The target is a DUF551 domain-containing protein from Massilia, and the sequence shown may be just one domain of it.

Target sequence: MSAMEWTEADTVLPDDDTLVLLALNDDDVWPGYRDGDVWRYVDAMPITTERVTHWMPMPAAPTHGEPA

The binding site spans strands and loops, mixing hydrophobic and aromatic side chains with several aspartates. The binder is a 125-residue nanobody whose three variable loops, CDR1 to CDR3, sit on a supporting framework.

Starting design: EVQLVESGGGVVQPGGSLRLSCAASGFTLSYHEMYWYRQAAGIERELIAYILPEGMTNYVDSVKGRFTISRDNSENTMYLQMNSLRAEDTGLYYCARYPEDPQGIINIGESIEHWGQGTLVTVSS

The two are predicted to dock like this:
Amino acid sequence: MSAMEWTEADTVLPDDDTLVLLALNDDDVWPGYRDGDVWRYVDAMPITTERVTHWMPMPAAPTHGEPA
Amino acid sequence: EVQLVESGGGVVQPGGSLRLSCAASGFTLSYHEMYWYRQAAGIERELIAYILPEGMTNYVDSVKGRFTISRDNSENTMYLQMNSLRAEDTGLYYCARYPEDPQGIINIGESIEHWGQGTLVTVSS
């Protein structure tokens, strides 16, 4: 998988309540999650389903040291 | 233990500026996605901005162009520079981080554990 690999939201969904990055149809990227049949921002505000086009896993935090 | 301490709030006139600080302890701030929230009286907290470990940021439209996140890794501190402040920006400001499980997965359905106490910003006209 490439570092820029996005998953189309109409193919495979992330596990519920798992924080992911969401690509929206207005070119914005926001952290959010799936809650049943609803996408939500991290403050739990719902996102219209058609607005979410892709998602990807949150980038993993390093386990050691700070990034350069 | 993980702690976040917000500071830098105060009373300013419309059009003024403030810089808020979020001092972190118990973890390395720059390794985690970090969030700024605010809460006006009688309203639920709203997300206003985020920063990812690699440095990507975004802001809600109401603050975009006026607020800027930065970090000082040597101080383990995140900042929110707030310019062109308006009365509607009045509220209690919090920084936040979501806990991750041992596999590094962040389960947002659990209660957030890493709020600070907040810092009050008052923009009086």

All structures and binding changes here are computational predictions, unconfirmed by measurement. Numbering runs sequentially along each chain and follows no antibody scheme. Each round changes the baseline, the best binder so far, beginning with the starting design. Residues belong to the binder unless identified as the target's.

Round 1. Which is predicted to bind more tightly, the T28Y+N58I variant or the baseline?

Result: The baseline, by a wide margin. N58 in CDR2 hydrogen-bonds to target D28 and the backbone of target V29, and rests against target W30. T28 in CDR1 only grazes target E66. The variant cannot be placed reliably on the target. Isoleucine's inability to make side-chain hydrogen bonds is a likely cause, though T28Y may contribute.

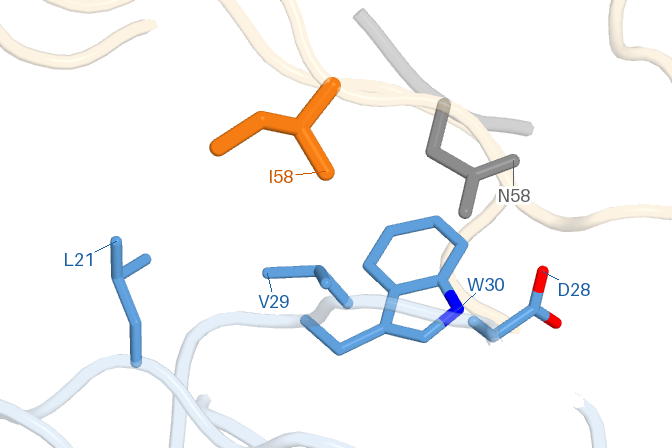
N58I beside target L21, D28, V29 and W30, with the old side chain gray, the new one orange and target residues blue. In every panel, a dashed line is a polar contact in that particular model; the discussion ignores those that don't recur across predictions.

Round 2. Is Y35M+Y50F+Y59Q+I106D neutral as far as binding goes?

Result: No, it is predicted to be highly detrimental. Y35 in CDR1 lies against target P31 and V42, while Y59 in CDR2 brushes target W30. Y50 in CDR2 hydrogen-bonds to the backbone of target V29, and I106 in CDR3 contacts target L19. No dependable binding arrangement remains. Losing the ring at 35, losing the hydroxyl at 50 and putting a charge beside leucine could each be responsible.

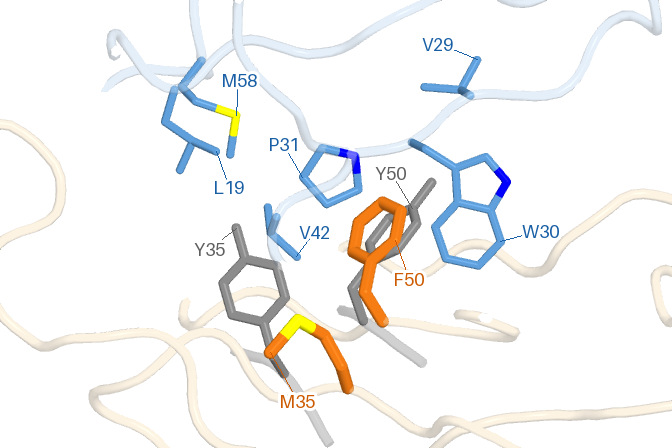
Y50F and Y35M with target L19, V29, W30, P31, V42 and M58.

Round 3. Would you expect Y31H+Y50I to destabilise the complex?

Result: Yes, it is predicted to be greatly destabilised. Besides its hydrogen bond, Y50 covers target V29, W30 and P31, while Y31 in CDR1 meets target E66. The variant's placement is uncertain. Isoleucine offers neither a flat ring nor a hydroxyl, which plausibly matters, but its effect is not isolated.

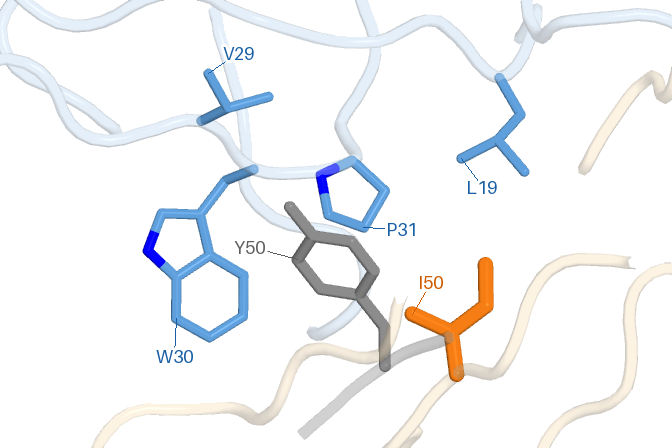
Y50I with target L19, V29, W30 and P31.

Round 4. Can E54V+I106V be regarded as beneficial for engaging the target?

Result: No, it is predicted to be inconsequential, so the baseline stays. V106 keeps isoleucine's packing and backbone hydrogen bond with target L19, suggesting that a smaller hydrophobic side chain suffices. In CDR2, V54 loses glutamate's faint contact with target P59. Elsewhere, binder D61 comes near the similarly charged target D28.

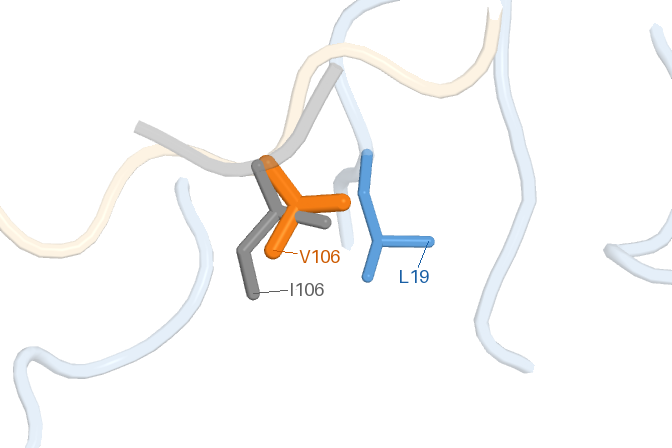
I106V with target L19.

Round 5. Does the Y50I+N107T variant hold on to the target more tightly?

Result: Seemingly not; its predicted grip loosens sharply. N107 in CDR3 only skims target D17 and T18, whereas Y50 supplies both packing and a hydrogen bond. As with the earlier Y50 replacements, no convincing complex emerges, which strengthens the inference that this tyrosine matters.

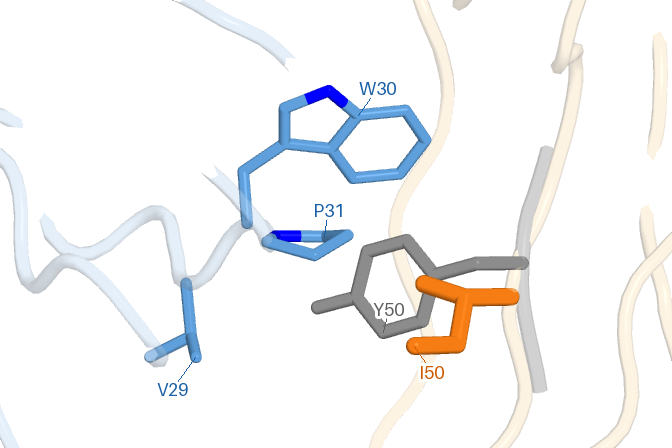
Y50I with target V29, W30 and P31.

Round 6. Compare P53S+G109R with the baseline: which should bind more tightly?

Result: The variant is predicted to, and it becomes the baseline. G109 in CDR3 hardly reaches target D17, but arginine lies against it and forms salt bridges with target D17 and D35. In CDR2, S53 gains a light touch on target A60, where proline had no lasting contact. A long, positive side chain pairing with two acids probably explains the gain, though serine may help.

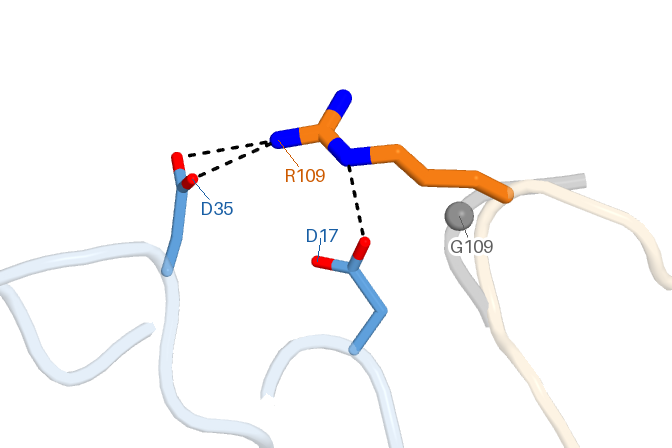
G109R with target D17 and D35.

Round 7. Is Y98V+N107I a neutral change for binding?

Result: No, the predicted harm is large. Y98 in CDR3 presses against target V42, while N107 barely reaches target D16 and D17. The variant has no trustworthy orientation. Valine may be too short to replace the tyrosine ring, although N107I could share the blame.

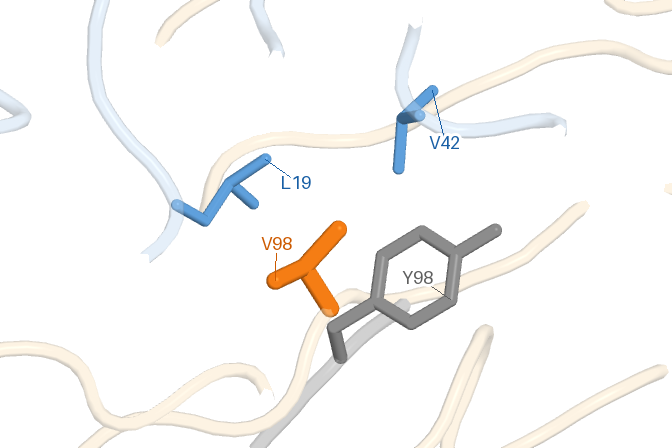
Y98V, overlaid on the earlier design's pose, with target L19 and V42.

Round 8. Would you expect Y59K+R109N to destabilise the complex?

Result: Yes, severely, according to the prediction. Y59 makes only glancing contact with target W30, but R109 bridges target D17 and D35. Short, neutral asparagine cannot form those salt bridges, which may be why the variant finds no clear fit. The lysine's effect cannot be separated out.

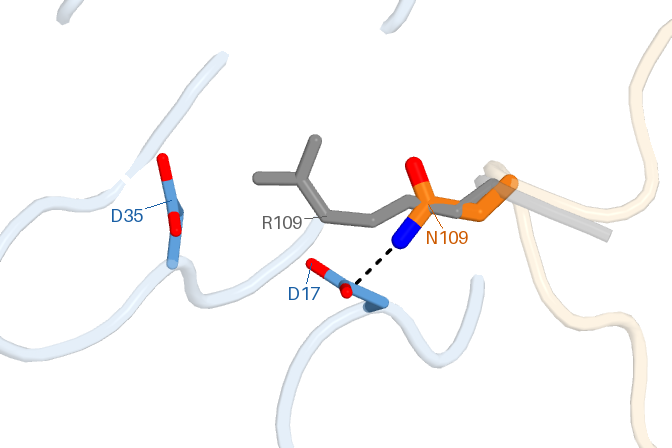
R109N with target D17 and D35.

Round 9. Can I105T+N107F be regarded as beneficial?

Result: No, it is predicted to weaken binding. In CDR3, T105 grazes target T18 just as isoleucine does, and F107 makes fuller contact with target D17 than asparagine does. More contact need not help: a nonpolar ring is probably a poor partner for a charged carboxylate.

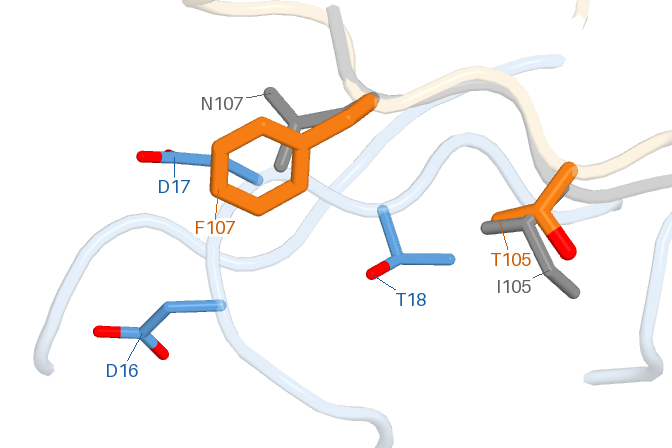
N107F and I105T with target D16, D17 and T18.

Round 10. Does the N58S+G104I variant hold the target more tightly?

Result: Seemingly not; its modelled hold is far weaker, and its position is unresolved. Serine is polar but may be too short to reproduce N58's hydrogen bonds to target D28 and V29. G104 has no stable target contact, yet replacing a flexible glycine could distort CDR3.

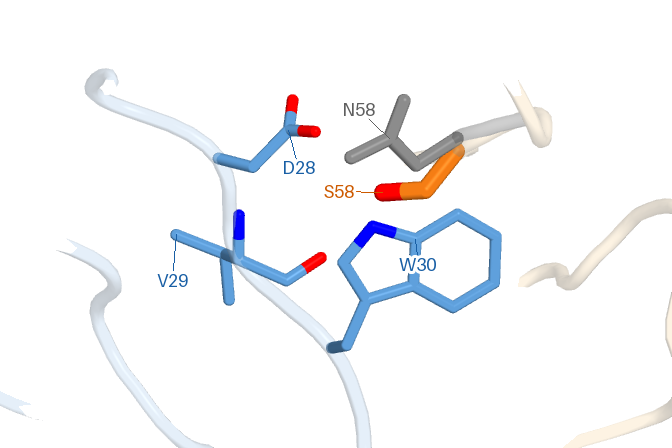
N58S, overlaid on the earlier design's pose, with target D28, V29 and W30.

Round 11. Is Y31F+G104L neutral for binding?

Result: No, it is computed to be strongly detrimental. Y31, which leans on target P62 in this baseline, loses only its hydroxyl, yet no reliable complex results. This round and the previous one both add bulk at 104, hinting that the loop needs glycine, though neither tests that alone.

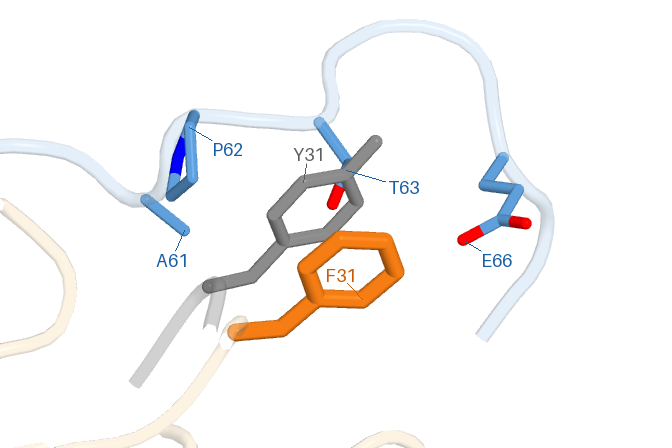
Y31F with target A61, P62, T63 and E66.

Round 12. Would you expect E33P+E100T+P102D+Q103D to destabilise the complex?

Result: Yes, it is predicted to be less stable. In CDR1, P33 retains glutamate's contact with target M58. The three CDR3 positions have no persistent target contact before or after, so the contacts leave this loss unexplained.

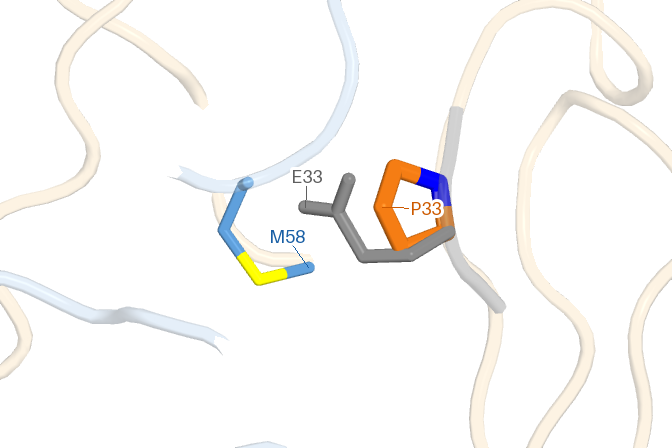
E33P with target M58.

Round 13. Can Y35R+E100D be counted as beneficial for engagement?

Result: No, predicted binding falls steeply, with no well-defined complex. E100 makes no regular target contact, but Y35 sits on target P31 and V42. That nonpolar patch presumably suits an aromatic ring better than a charged arginine.

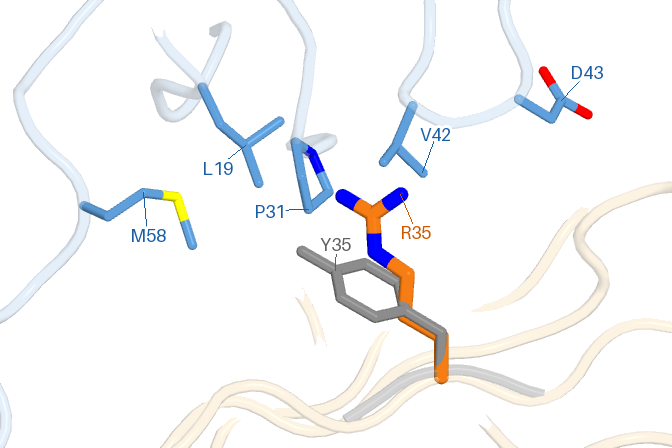
Y35R, overlaid on the earlier design's pose, with target L19, P31, V42, D43 and M58.

Round 14. Does the E100T+Q103D variant grip the target more tightly?

Result: Seemingly not; its predicted grip is much looser. Neither position consistently touches the target in either design, so contacts offer no explanation. The same pair does less harm within round 12, suggesting that its effect depends on the accompanying changes.

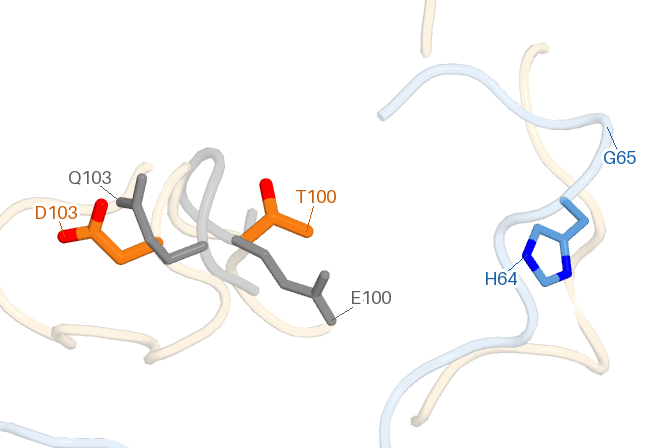
E100T and Q103D with target H64 and G65.

Round 15. Which is expected to bind more tightly, P99E+I106V or the baseline?

Result: The prediction favors the variant, which becomes the baseline. V106 preserves the packing and backbone hydrogen bond with target L19, and position 99 in CDR3 has no sustained contact either way. The contacts do not explain the gain. Since I106V was part of a neutral pair in round 4, one possibility is that replacing the rigid proline lets the loop settle better.

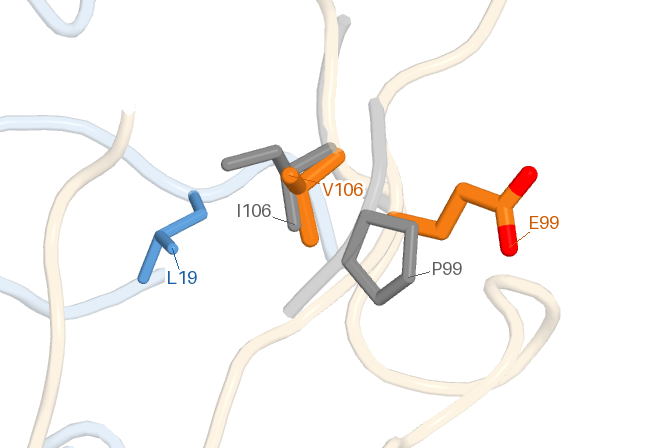
I106V and P99E with target L19.

Round 16. Would you expect T28I+E33A+E54I+M56Q to destabilise the complex?

Result: No, it is predicted to be stabilised, and all four changes are kept. I54 rests on target P59 as glutamate did, while position 28 has no steady contact before or after. A33 eases away from target M58, as does Q56 in CDR2 from target V29. Removing two charges beside nonpolar target residues may help, but no single change can be credited.

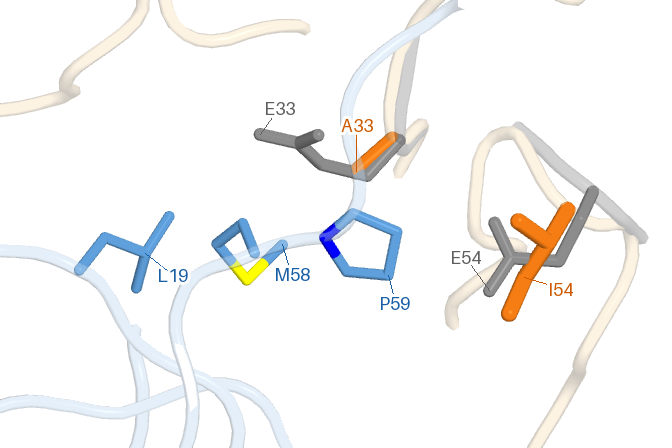
E54I and E33A with target L19, M58 and P59.

The best design overall is the round 16 variant, which carries T28I+E33A+P53S+E54I+M56Q+P99E+I106V+G109R. It is predicted to bind far better than the start, with moderate confidence in its modelled interface.

Final design: EVQLVESGGGVVQPGGSLRLSCAASGFILSYHAMYWYRQAAGIERELIAYILSIGQTNYVDSVKGRFTISRDNSENTMYLQMNSLRAEDTGLYYCARYEEDPQGIVNIRESIEHWGQGTLVTVSS

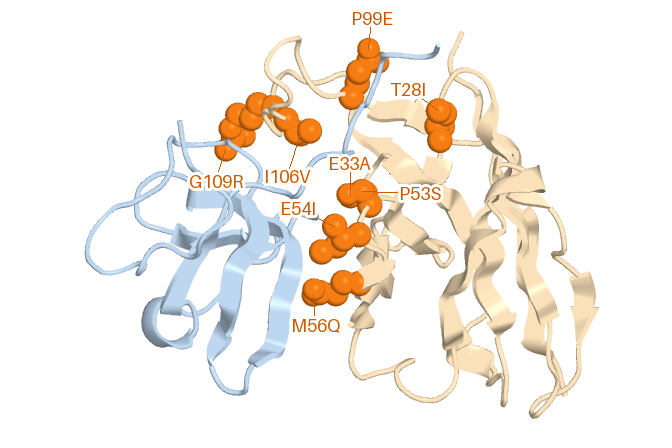
The final complex, with the target pale blue, the binder pale orange and side chains that differ from the start as orange spheres.

What does this target want from a binder?

The predictions favor an aromatic centre: Y35 against target P31 and V42, Y98 against target V42, and Y50 across target V29 to P31, with a hydrogen bond to the target backbone. Beside it, they favor asparagine at 58 for hydrogen bonds to target D28 and V29. Framework residues Y37, L47 and V60 add contacts around target W30, V42 and D43, though these positions are untested.

In CDR3, the predictions favor valine or isoleucine at 106 against target L19, and arginine at 109 to pair with target D17 and D35. Backbone hydrogen bonds from 106 and 108 also tie this loop to the target. Around target M58 to A61, the preferred design presents uncharged residues: Y31, A33, L52, S53 and I54.

The predictions argue against replacing the interface tyrosines, N58 or R109, and against charge at 35 or 106. Variants with bulk at 104, large nonpolar residues at 107 or E100T+Q103D also fare worse, so positions with little target contact are not necessarily free to vary. Because every round combines changes, these preferences at single positions remain inferences.